Designing a helical minibinder against an Actinomadura NTF2 family protein

A tryptophan marks the binding site on this target, a nuclear transport factor 2 family protein from Actinomadura. It belongs to a surface of β-strands, where aliphatic side chains mix with histidines and acids beside a proline-containing loop.

Target sequence, possibly one domain of the protein: MTADNKSIVQRALAELLQTGSVDALEPLLSDDFLHHRPDSTSKTKAEWLAAVQSALTPLAGMQVEIEHLLADGDHVVMHSRRRLPDGGPETAVIDIWRIDGGLIAECWETIEPAAQAAANLTWWEPVR

Starting binder, 88 residues: SDLSGMSREELEALLAEKEEQAIQYARAILKSFRELRELQRELEESSGDDREELEEQIEVTEGRIQFYWELFVETAKQIRAIEERLQQ

Every structure here, and every gain, loss or tie in binding, is a computational estimate rather than a measurement.

The binder presents two helices. On helix 1, L30 and F33 lie against that tryptophan, target W108, while R27 forms a salt bridge with target D72. On helix 2, W69 and F72 flank target I94. Each variant is built on the best design so far, called the incumbent, and compared with it. Substitutions always refer to the binder.

1. The predicted affinity of A22E+Q66L falls far short of the incumbent's. A22, on helix 1, only grazes target L70, and Q66, on helix 2, has no regular partner. The variant cannot be placed reliably on the target. An acid beside a leucine may be unfavorable, but either substitution could be responsible.

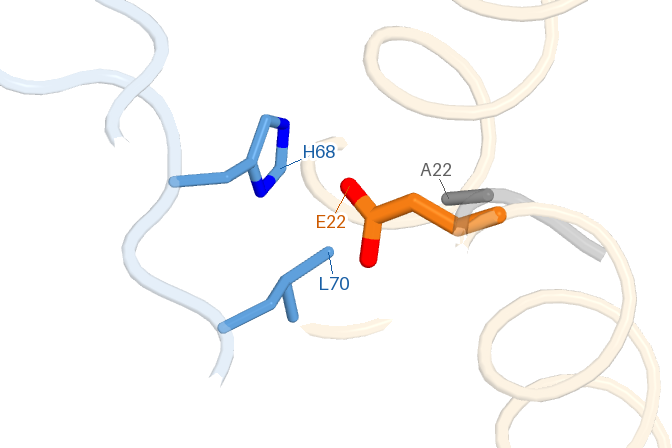
A22E near target H68 and L70, overlaid on the earlier design's pose, with the old side chain gray, the new one orange and target residues blue. In every panel, a dashed line is a polar contact in that particular model; only those that persist from model to model count as bonds in the text.

2. All told, I65T+Q66K is predicted to bind much more weakly. On helix 2, I65 lightly touches target P38 and T110, and threonine makes that position smaller and more polar. Again no dependable pose emerges. Both variants so far replace Q66, which raises a suspicion about that position without isolating it.

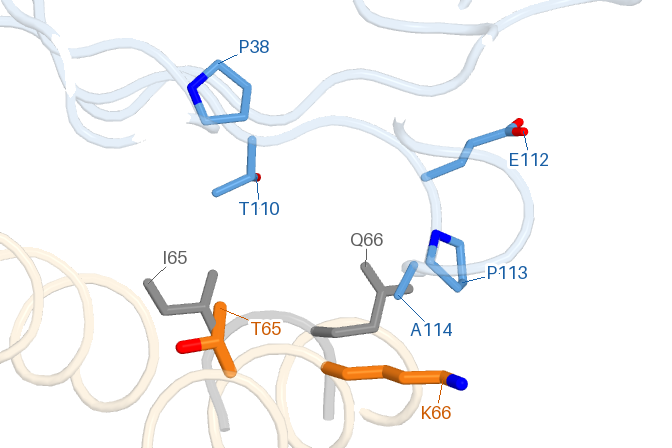
I65T+Q66K with target P38, T110, E112, P113 and A114.

3. I29V+R80K comes out as a likely looser binder in the prediction. On helix 1, V29 keeps the isoleucine's contact with target I96. On helix 2, R80 only brushes target E67 and H68, whereas K80 forms a salt bridge with E67 but also approaches target R81. Repulsion there, or the smaller side chain at 29, may outweigh the new bridge.

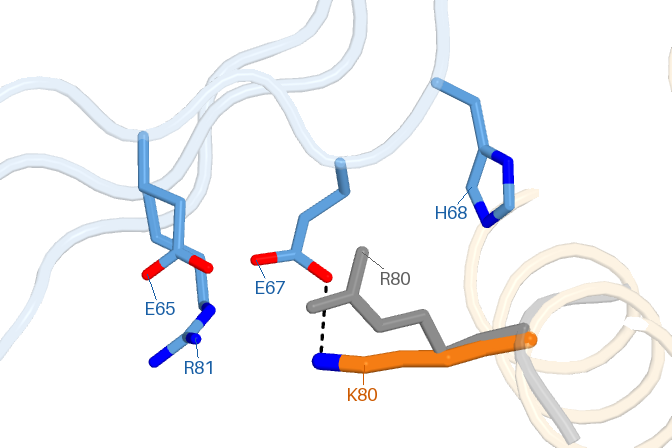
R80K with target E65, E67, H68 and R81.

4. The bottom line on L36R+F72W is poorer predicted binding. L36 rests on target P38, while the arginine only skims that loop. W72 keeps the phenylalanine's partners, target L70, V77, H79 and I94, and adds H68. Binder L30 gains target I96 and binder R34 hydrogen-bonds to target H75, but binder F33 loses target R37 and P38. The weakened hold on the loop is a plausible cost.

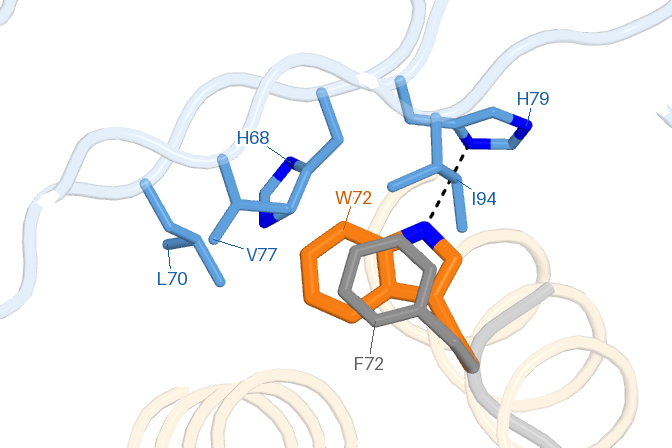
F72W with target H68, L70, V77, H79 and I94.

5. L30V is expected to make the binder far less effective at binding the target. L30 reaches from helix 1 to target H75 and W108, and with valine the complex has no trustworthy pose. In this background, the shorter side chain may leave too little contact to settle the helix on the sheet.

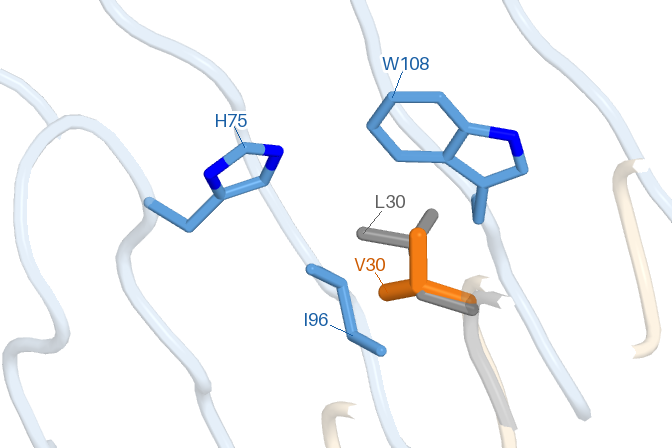
L30V near target H75, I96 and W108, overlaid on the earlier design's pose.

6. The outcome of A76Q is a large predicted loss. A76 sits on helix 2, close enough to target H68 for a hydrogen bond involving the backbone. The variant finds no reliable placement, which suggests that glutamine is too bulky for so close an approach.

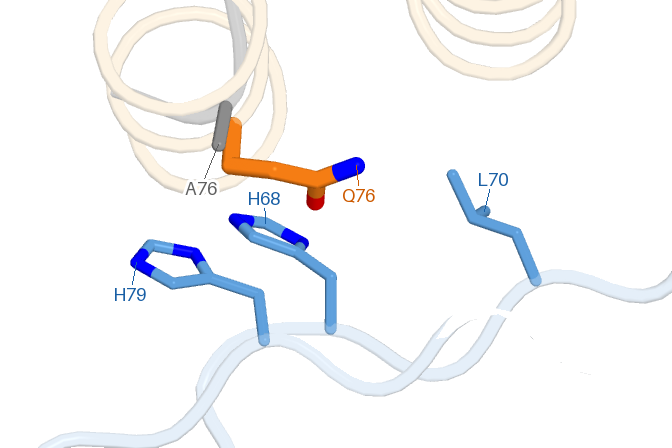
A76Q near target H68, L70 and H79, overlaid on the earlier design's pose.

7. The computed affinity conferred by E62Q far exceeds the incumbent's. E62, on helix 2, hardly meets target P38, but glutamine hydrogen-bonds to its backbone. An amide can donate to a carbonyl where a carboxylate cannot, and losing a negative charge near target D39 may also help. Binder L36 gains target S40, and W69 gains a hydrogen bond to the backbone of target T110. This variant becomes the incumbent.

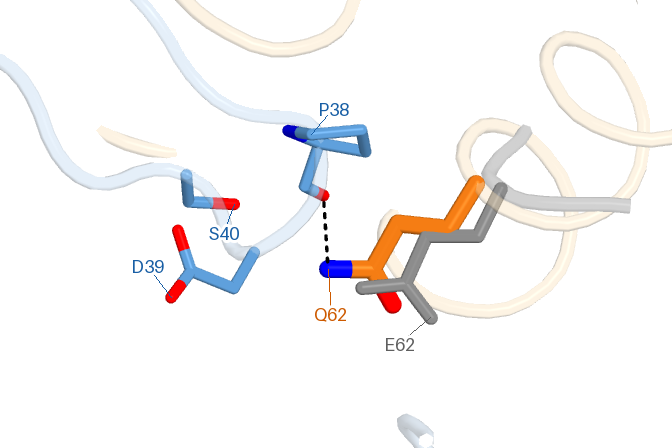
E62Q with target P38, D39 and S40.

8. Overall, Q40V is predicted to bind about as well as the incumbent. Q40, on helix 1, lies against target S40, which the shorter valine scarcely reaches. That contact apparently contributes little, and glutamine stays.

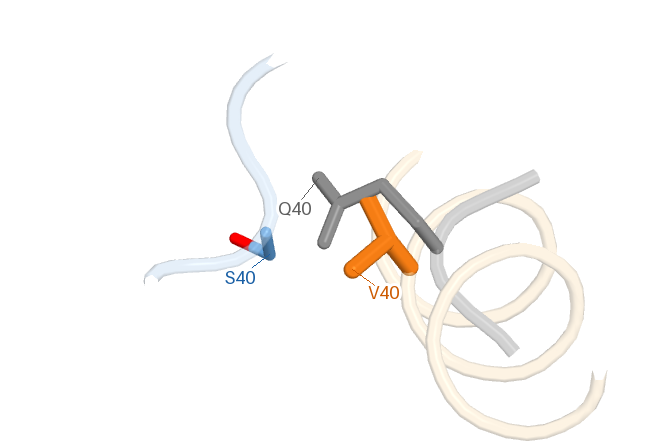
Q40V with target S40.

9. For R34F+I58Y, the calculation points to looser binding. R34 makes slight contact with target H75, while F34 settles against W108. I58, on helix 2, grazes target S40, while Y58 presses against it and hydrogen-bonds to both S40 and the D39 backbone. However, binder L36 loses target S40, and binder R37 loses target H36. The new contacts may come at the expense of more useful ones.

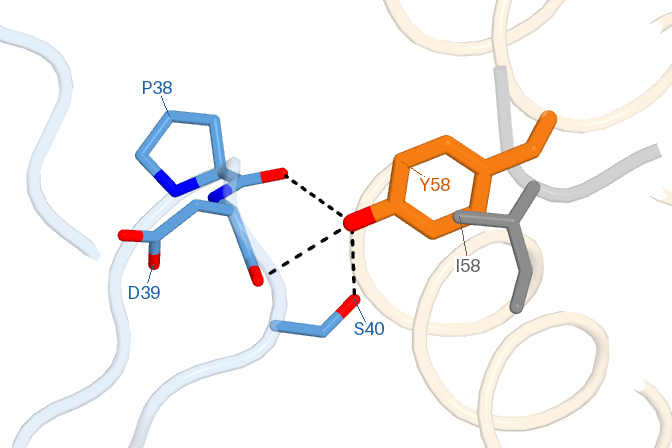
I58Y with target P38, D39 and S40.

10. The verdict on L30F is much poorer predicted binding. Phenylalanine touches the same target residues as leucine, H75 and W108, so the contacts do not explain the loss. A rigid ring may simply fit this space less well.

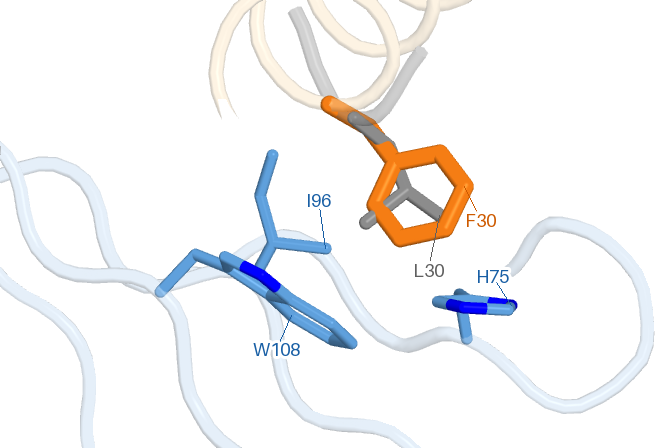
L30F with target H75, I96 and W108.

11. I23L+W69S may make the binder stronger, according to the model. I23, on helix 1, meets target L70 and D72, and leucine keeps only L70. W69 covers target A92, I94, T110 and E112, whereas serine hydrogen-bonds to T110 and still touches E112. Binder F72 loses target L70, and binder E70 nears the like charge of E112. The gain cannot be assigned to either substitution, but the large ring is evidently dispensable. Both carry forward.

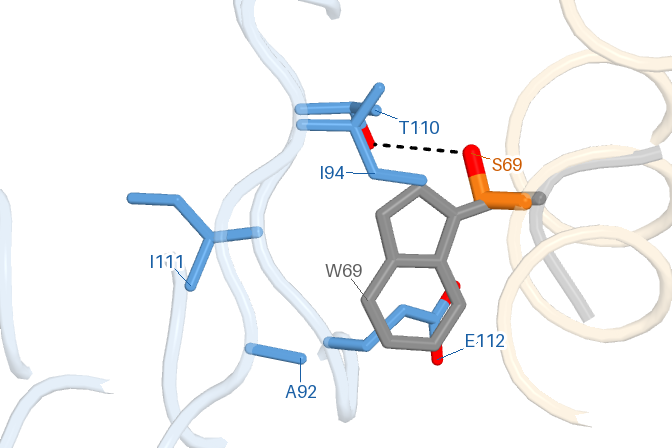
W69S with target A92, I94, T110, I111 and E112.

12. The result of L30F on this new incumbent is a predicted loss. The ring keeps target H75 and W108 and adds I96. Binder R37 hydrogen-bonds to target H36 and binder F72 regains target L70, while binder F33 loses H36. Phenylalanine now fares worse in two backgrounds, which suggests it is too bulky here.

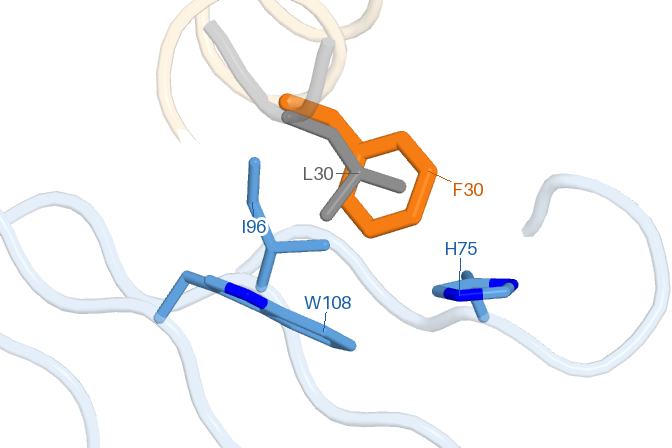
L30F with target H75, I96 and W108.

13. The predicted affinity of L30V+I79M exceeds the incumbent's. Valine keeps target W108 and trades H75 for I96, while M79, on helix 2, meets target H68 as isoleucine does. Binder E19 gains target L70, and E83 hydrogen-bonds to H68 as A76 loses its bond there. Binder R34 nears the like charge of target R98. Since L30V alone does badly in variant 5, its effect seems to depend on context, supplied by M79 or the substitutions already adopted. This pair joins the incumbent.

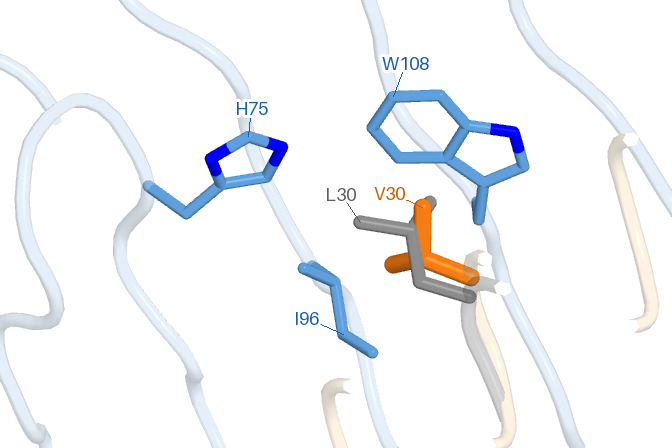
L30V with target H75, I96 and W108.

14. On balance, E70A+F72Y is predicted to bind no differently. Alanine removes the acid beside target E112, along with most of that contact, and tyrosine keeps the phenylalanine's partners, target V77, H79 and I94. Binder E19 loses target L70, and L36 loses target P38. Any relief from repulsion may be offset by lost packing, and the incumbent stands.

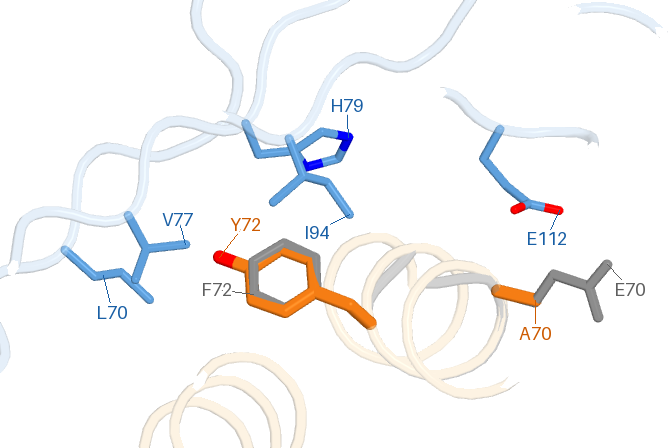
E70A+F72Y with target L70, V77, H79, I94 and E112.

15. R27S is computed to be on par with the incumbent. The arginine's salt bridge to target D72 disappears, and serine finds no lasting partner. The bridge seems to add little, perhaps because water competes well for both charges. R27 stays.

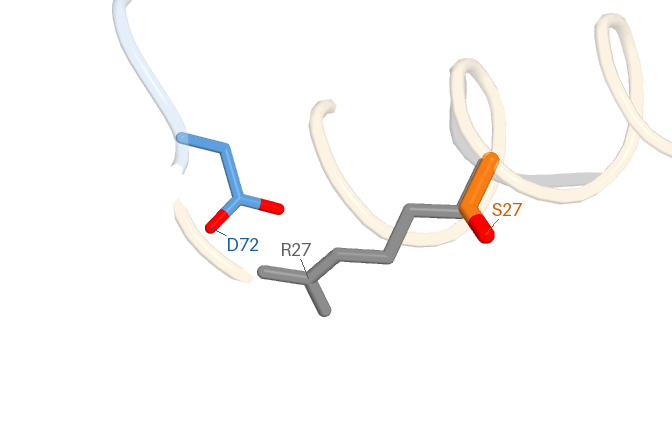
R27S with target D72.

16. The upshot of I65V+E70Y is essentially unchanged predicted binding. Valine touches target T110 as isoleucine does, and tyrosine lies against target E112 without the glutamate's charge. Binder L36 loses target P38. As in variant 14, removing this like-charge pairing brings no net benefit, and neither substitution is kept.

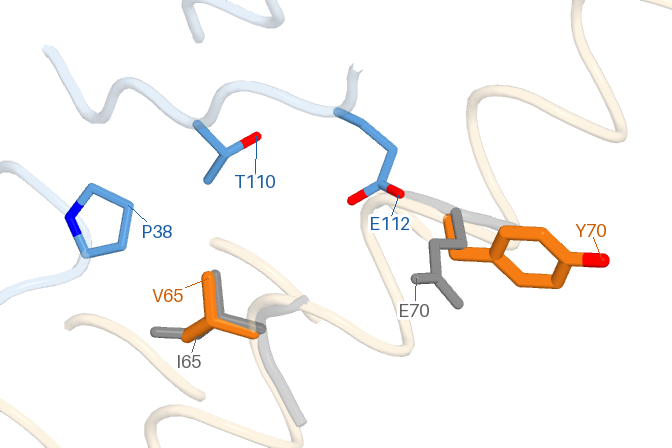
I65V+E70Y with target P38, T110 and E112.

The best design overall is variant 13, which carries I23L+L30V+E62Q+W69S+I79M. Its interface is modelled with confidence, and it is predicted to bind far better than the starting design.

Final sequence: SDLSGMSREELEALLAEKEEQALQYARAIVKSFRELRELQRELEESSGDDREELEEQIEVTQGRIQFYSELFVETAKQMRAIEERLQQ

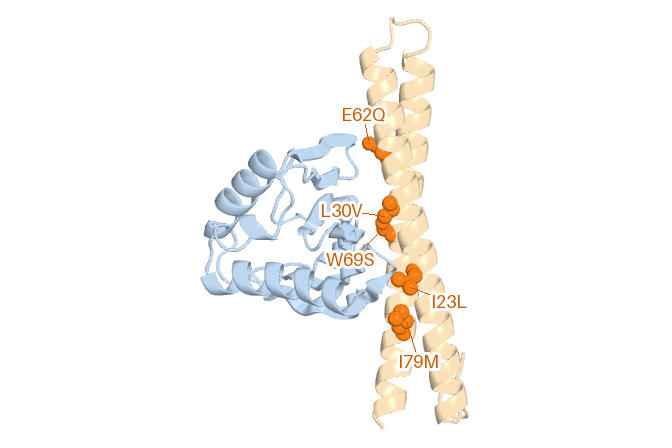
The final complex, with the target pale blue, the binder pale orange and side chains that differ from the start as orange spheres.

The predictions favor a nonpolar core on the target's sheet. Binder A26 and I29 meet target V77 and I96, binder F33 spans target H36 to P38 and reaches W108, and an aromatic ring at binder 72 covers target V77, H79 and I94. Binder 30 suits an aliphatic side chain against W108, with valine favored only in the later context that includes M79.

Around that core, the predictions favor neutral hydrogen-bond donors. The clearest case is binder Q62, bonded to the backbone of target P38. In the final model, binder S69 also bonds to target T110 and binder Q66 to target E112. Binder L23 and L36 rest on target L70 and P38, respectively, and binder M79, R80 and E83 engage the strand carrying target E67 and H68.

Binder positions 27, 40 and 70 appear tolerant. The predictions argue against phenylalanine at 30, a long side chain at 76, a return to acid at 62 and, less certainly, replacing Q66. They also caution against adding large side chains just to gain contacts, since those contacts can accompany a weaker hold elsewhere.